Q: What chemical problem does this bacterial DUF1653 domain-containing protein pose for a nanobody?

A: The site mixes lysines and arginines with acidic residues and tyrosines, so a binder must accommodate both charges as well as aromatic surface.

Q: Here is the target: MENRIFHPGDIVRHFKRERLTEGEKRTNRYLYQIVGPAVHSETREPLMVYQALYGDFGLYVRPYAMFCSEVDHKKYPDVKQKYRFEKV

And here is the starting nanobody: EVQLVESGGRLVRTGGSLRLSCAASGSTFRINERGWFRQAPGKEREVVALIMIRSGVTWHADFVKGRFTISRDNAKNTVYLQMNSLKPEDTAVYYCAADTYDAEDDYWGQGTQVTVSS

Backbone model:
């Protein structure tokens, strides 16, 4: 529970980072920095804004509940990480 | 859904050049990043090069040291790997891959064999 409160600047990992080889884990692949929660101005949907720390450092947004949700272990039975994003 | 088809793998001599192609079809709107990976017998798959599809920003692994260049043609939904100064150590099956913006899906081609002879 304590790891489920996200603050701006927190670093999180997406569950696909668990699948990287040892060499790839030396990079920031599938690491993101939290920018913070937002609200879609037209639909009022709660969103989470976050930035990739790899590639082109893209800024992304997802529905807040989806960002906080658990990994679909039926689709990814080999993944041990419980949540899609977890704080590092 | 998304399908990826590699082509261009063949036998070449040390010092030669080769260009691989990877055509994507299907619902490619969600694709954020494409790349080339390779796997030699008895070794783990390794990333060779990546490209962010909309921005064009690229990344290349150190072991290709400016010998390989990833590029794209968005009109054709195709990415390329230009491989120059080939070495026997580059012998592998080369796979193209695509990742979605939400990172929740990934797609892989069937692989194309590159063999570099002495």
């Amino acid at each position: 529970m304590e790891n489920r409160i996200f603050h701006p600047g927190d670093i999180v990992r997406h569950f696909k980072r668990e699948r990287l080889t040892e060499g790839e884990k030396r990079t920031n692949r599938y690491l993101y920095q939290i920018v913070g929660p937002a609200v879609h101005s037209e639909t009022r949907e709660p969103l989470m804004v976050y930035q990739a720390l790899y590639g082109d450092f893209g800024l992304y947004v997802r529905p807040y509940a989806m960002f906080c949700s658990e990994v679909d272990h039926k689709k990814y039975p080999d993944v041990k990480q419980k949540y899609r994003f977890e704080k590092v | 859904e998304v399908q990826l088809v590699e082509s261009g793998g063949r036998l070449v001599r040390t010092g030669g050049s080769l260009r691989l192609s990877c055509a994507a079809s299907g619902s490619t709107f969600r694709i954020n990043e494409r790349g080339w990976f390779r796997q030699a017998p008895g070794k783990e798959r390794e990333v060779v090069a990546l490209i962010m599809i909309r921005s064009g920003v690229t990344w290349h692994a150190d072991f290709v040291k400016g010998r390989f260049t990833i590029s794209r043609d968005n009109a054709k939904n195709t990415v390329y790997l230009q491989m120059n100064s080939l070495k026997p150590e580059d012998t592998a099956v080369y796979y193209c891959a695509a990742d979605t913006y939400d990172a929740e899906d990934d797609y892989w081609g069937q692989g194309t064999q590159v063999t570099v002879s002495s």

How should I read the comparisons?

A: All structures and binding effects are computed rather than measured. Each candidate modifies the current lead, the best design so far, and is compared with it. Numbering is sequential along each chain, with no antibody scheme.

Q: Estimate whether D102N in CDR3 improves, impairs or maintains binding.

A: It likely improves binding, and becomes the current lead. Asp102 only grazes target His14 and Arg62, whereas Asn102 makes a backbone hydrogen bond to Arg62. Framework contacts also rearrange, so that bond may be only part of the reason.

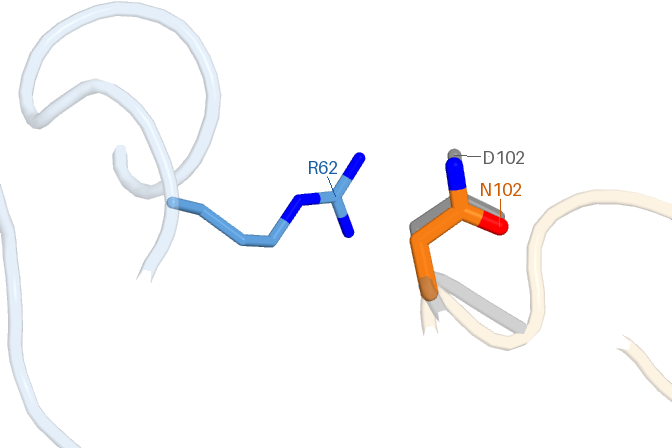
D102N is shown beside target Arg62, with the old side chain gray, the new one orange and target residues blue. Dashes in these pictures mark polar contacts in a single prediction; the text follows the consensus of the predictions, so the two can differ.

Q: If you tried L50Y/D99I, what would you anticipate?

A: A predicted improvement, and both replacements carry forward. In CDR2, Tyr50 rests against target Arg29, which leucine hardly reaches. In CDR3, Ile99 gives up salt bridges to target Lys16 and Arg29 and a hydrogen bond to Tyr30. The new packing may offset those losses, but neither replacement is isolated.

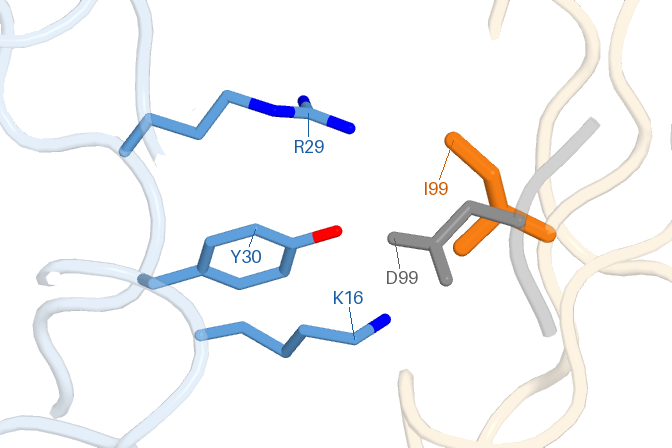
D99I is shown with target Lys16, Arg29 and Tyr30.

Q: Should I expect M52H/N102R to leave binding intact, or change it?

A: Expect a change, much for the worse. In CDR2, His52 keeps methionine's contact with target Asp56 but loses Gly55. Arg102 brings positive charge near target Arg62, and the pose shifts. Lost packing and repulsion could both contribute.

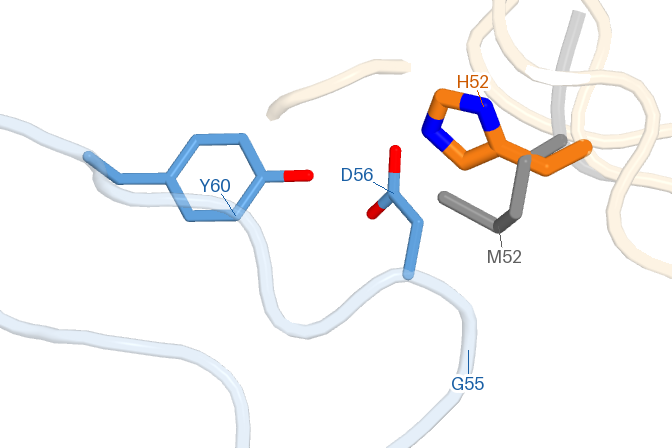
M52H is shown with target Gly55, Asp56 and Tyr60.

Q: What is your estimate for Y101I/A103E in CDR3?

A: It likely impairs binding greatly. Ile101 loses most of tyrosine's packing against target Tyr60. Ala103 contacts target Lys16 and Tyr30, while Glu103 instead reaches His14, Arg62 and Arg84, and binder Glu104 loses hold of His14. The neighboring glutamates may compete for the same partners.

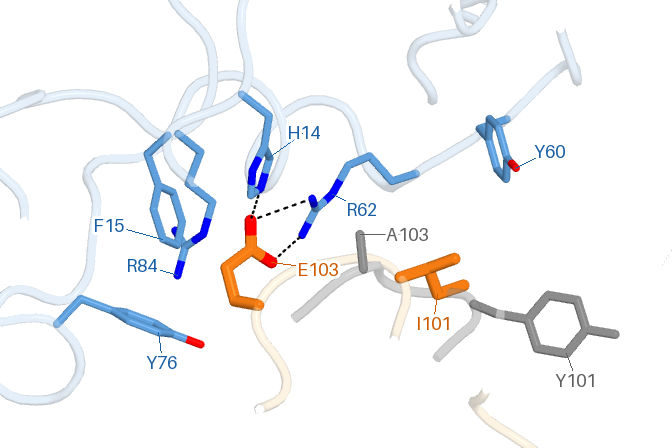
Y101I/A103E is shown near target His14, Tyr60, Arg62 and Arg84, with the old binder laid onto the new pose.

Q: What would you anticipate from E33R in CDR1?

A: A steep predicted decline. Glu33 forms a salt bridge with target Arg29, and reversing the charge plausibly turns attraction into repulsion. No reliable pose emerges, so the new contacts are unknown.

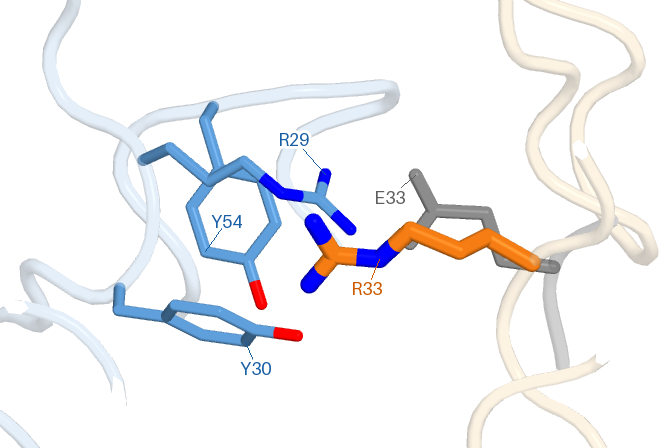
E33R is laid onto the earlier pose beside target Arg29, Tyr30 and Tyr54.

Q: Would S55G/V57Y in CDR2 leave binding intact?

A: It is predicted to make binding much worse. Ser55 hydrogen-bonds to target Asp56, and Val57 lies against the same residue. Neither replacement holds a steady contact, and the pose shifts. Extra flexibility or bulk may unsettle this loop.

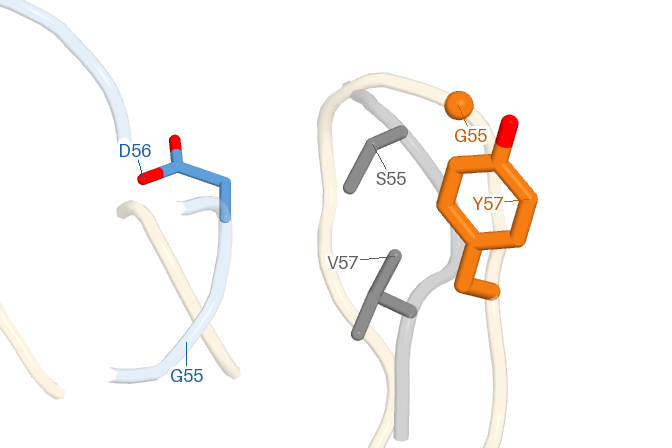
S55G/V57Y is shown with target Gly55 and Asp56.

Q: Does Y50D improve, impair or maintain binding?

A: It likely impairs binding severely. The ring that meets target Arg29 is gone, and the nanobody cannot be placed with confidence. Aspartate might seem a natural partner for arginine, but nearby target Glu24 may repel it.

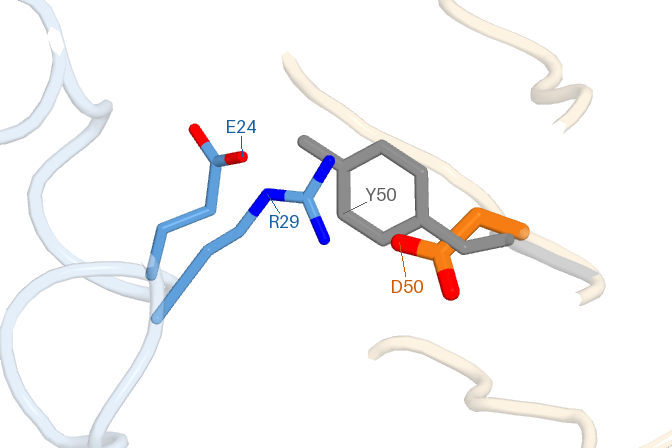
Y50D is laid onto the earlier pose beside target Glu24 and Arg29.

Q: If you tried D106S in CDR3, what would you expect?

A: Essentially no predicted change, so the current lead stays. Serine loses aspartate's salt bridge with target Lys16, while binder Glu104 gains a backbone hydrogen bond to that lysine, which may compensate.

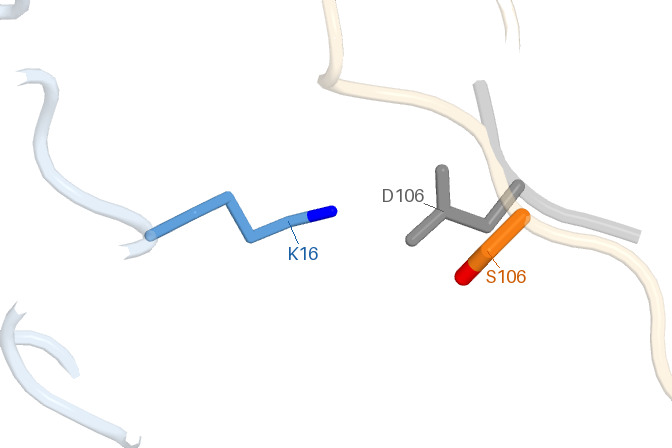
D106S is shown with target Lys16.

Q: Should I expect Y50N to preserve binding or change it?

A: Expect it to stay about the same, and Tyr50 is retained. Asparagine only brushes target Arg29, so the ring's packing appears dispensable here. Since asparagine and aspartate are similar in size, their contrast points to charge as the trouble with Y50D.

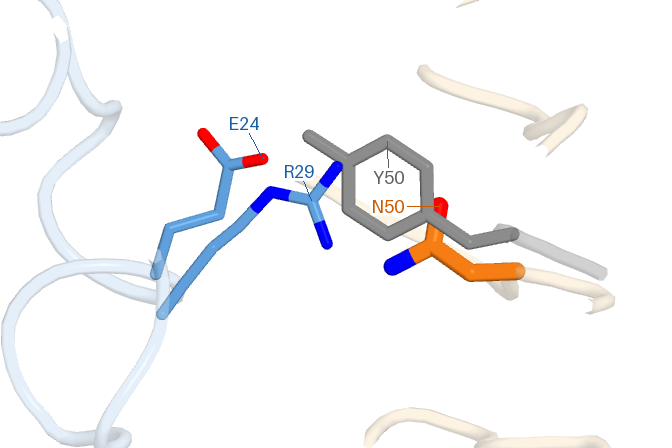
Y50N is shown with target Glu24 and Arg29.

Q: Estimate the effect of E33P.

A: It likely impairs binding greatly. Proline removes the salt bridge to target Arg29, and no dependable pose results. It may also distort CDR1, though losing the acid is what it shares with E33R.

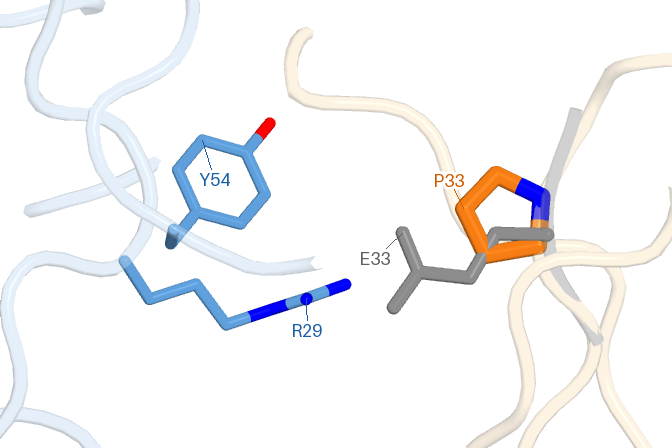
E33P is laid onto the earlier pose beside target Arg29 and Tyr54.

Q: What outcome would you anticipate for E33D/Y50F?

A: A large predicted decline, with the pose uncertain. Both original residues contact target Arg29. Aspartate keeps the charge but shortens the reach, and phenylalanine drops the hydroxyl. Because position 50 tolerates asparagine, the shorter acid is a reasonable suspect, but this pair cannot establish that.

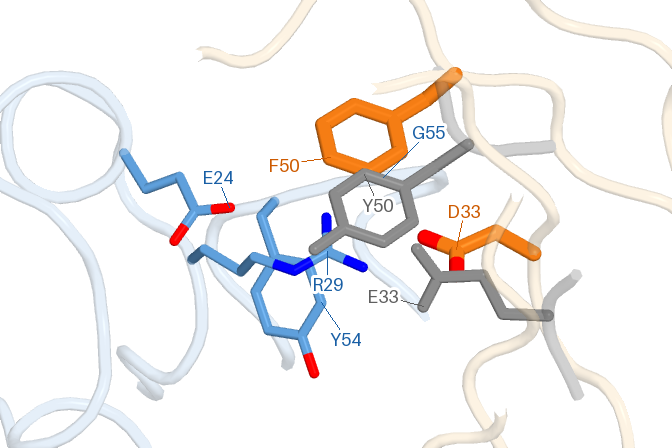
E33D/Y50F is shown with target Glu24, Arg29, Tyr54 and Gly55.

Q: Would I99E leave binding intact, or change it?

A: The prediction is a change for the better, making this the current lead. Ile99 scarcely meets target Arg29 and Tyr30. Glu99 forms salt bridges with target Lys16 and Arg29 and hydrogen-bonds to Tyr30, as the starting aspartate does. A carboxylate seems to suit this basic, polar patch better than a hydrocarbon.

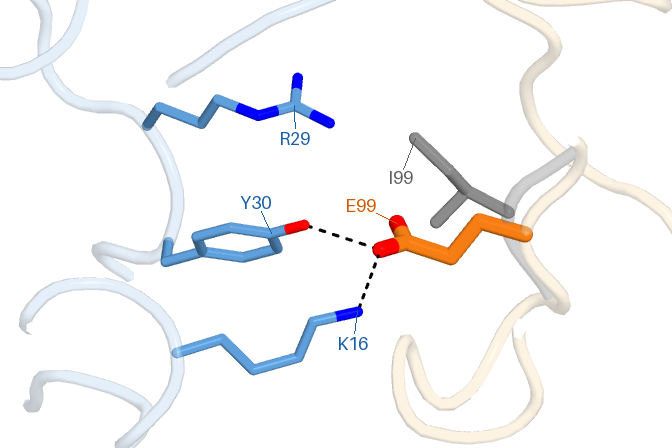
I99E is shown with target Lys16, Arg29 and Tyr30.

Q: Estimate whether S55K improves, impairs or maintains binding.

A: It likely maintains binding, and is not carried forward. Lysine loses serine's hydrogen bond to target Asp56 but still lies against it. Despite their opposite charges, no salt bridge appears.

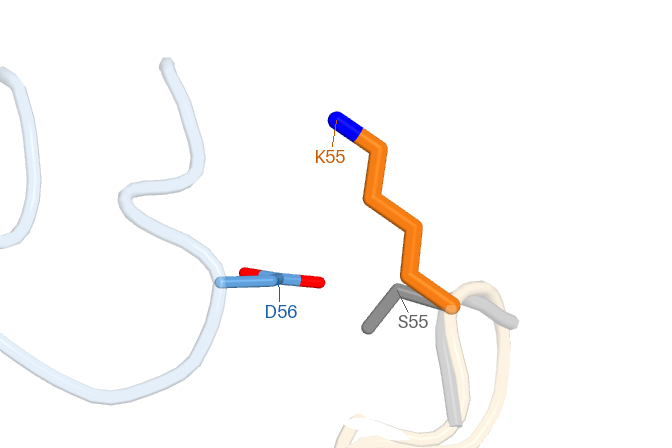
S55K is shown with target Asp56.

Q: If you tried Y101Q, what would follow?

A: A sharp decline in predicted binding. Tyr101 sits against target Tyr60, whereas glutamine hydrogen-bonds with target Tyr32, Tyr54, Asp56 and Tyr60 in a different pose. Those polar contacts apparently cannot replace aromatic packing, a reading that also fits the Ile101 candidate.

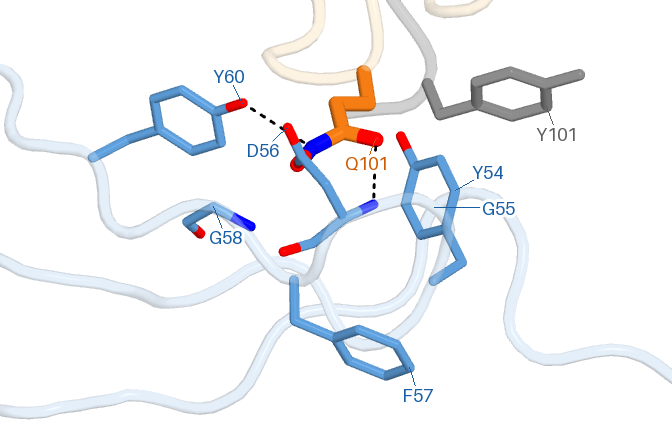
Y101Q is shown near target Tyr54, Asp56 and Tyr60, with the old binder laid onto the new pose.

Q: Should I expect N32I in CDR1 to leave binding intact?

A: Expect it to become much worse. Isoleucine touches target Tyr60 but cannot make asparagine's hydrogen bond to it, and binder Val57 loses contact with target Gly55. Position 32 seems to need a polar partner for that tyrosine.

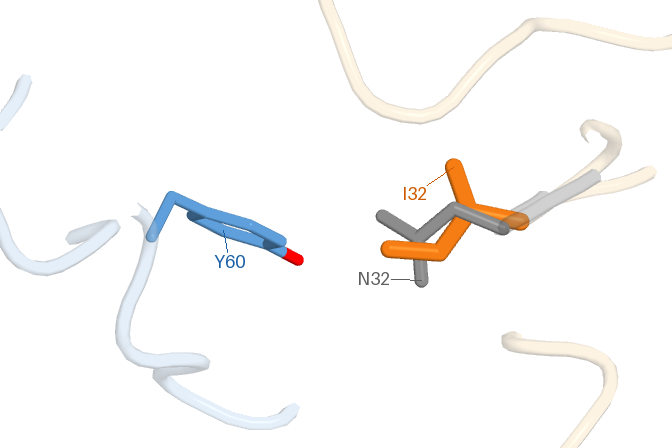
N32I is shown with target Tyr60.

Q: How would you estimate the effect of D106Y?

A: It likely impairs binding greatly. The salt bridge to target Lys16 becomes a hydrogen bond, and the nanobody adopts another pose. Since serine is tolerated in an earlier lead, tyrosine's bulk is a likelier cause than the missing charge.

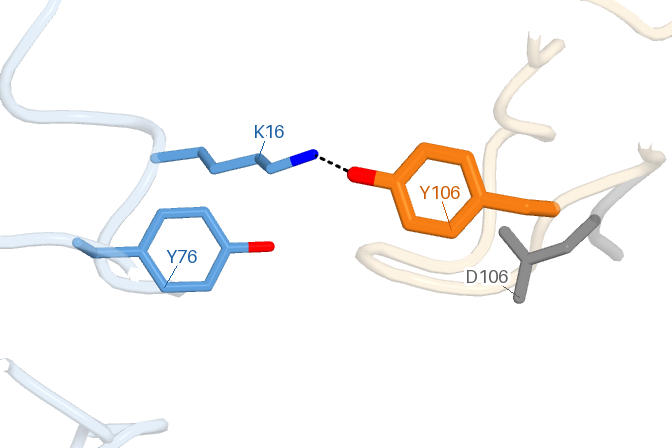
D106Y is shown near target Lys16 and Tyr76, with the old binder laid onto the new pose.

Q: What would you anticipate from Y50W/N102Y?

A: A large predicted decline. In the current lead, Tyr50 packs against and hydrogen-bonds to target Glu24 and Arg29, while Asn102 lightly touches target His14 and Arg62. Either larger side chain might crowd the interface, but without a trustworthy pose the cause remains open.

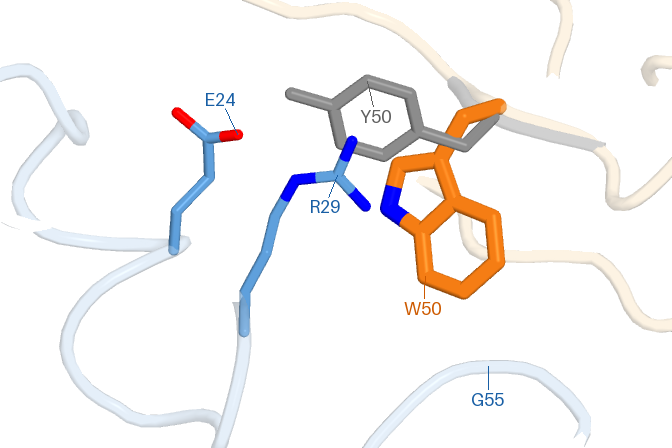
Y50W is laid onto the earlier pose beside target Glu24, Arg29 and Gly55.

Q: Which candidate ranks highest overall?

A: The one carrying L50Y/D99E/D102N relative to the start. Its predicted binding is far better, and its interface is modelled with confidence.

Its sequence is: EVQLVESGGRLVRTGGSLRLSCAASGSTFRINERGWFRQAPGKEREVVAYIMIRSGVTWHADFVKGRFTISRDNAKNTVYLQMNSLKPEDTAVYYCAAETYNAEDDYWGQGTQVTVSS

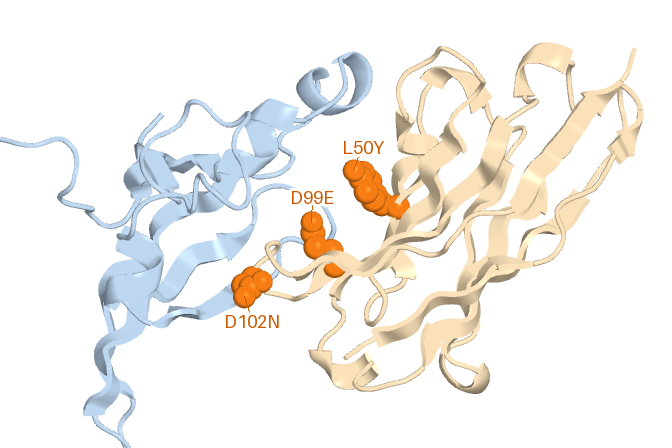
The whole complex shows the target in pale blue and the binder in pale orange, with side chains that differ from the start as orange spheres.

Q: What does this target want from a binder?

A: The predictions favor acids that reach its basic residues: binder Glu33 for target Arg29, and binder Glu99 for target Lys16 and Arg29. Binder Glu104 also bridges to target Arg62 and Arg84, though it is never varied. Around target Tyr60, they favor a hydrogen-bonding Asn32 and an aromatic Tyr101 on the binder.

Elsewhere on the binder, they prefer asparagine to aspartate at 102, and accept neutral tyrosine or asparagine at 50. Met52 and Val57 cover target Gly55 and Asp56 and seem worth keeping, although the evidence comes from paired replacements. Lysine at 55 and serine at 106 are tolerated.

They disfavor removing Glu33, placing aspartate at 50 or putting a bulky ring at 106. Large residues at 102 and glutamate at 103 are suspect too, again only from pairs. Added contacts bring no predicted benefit in the candidates whose pose moves.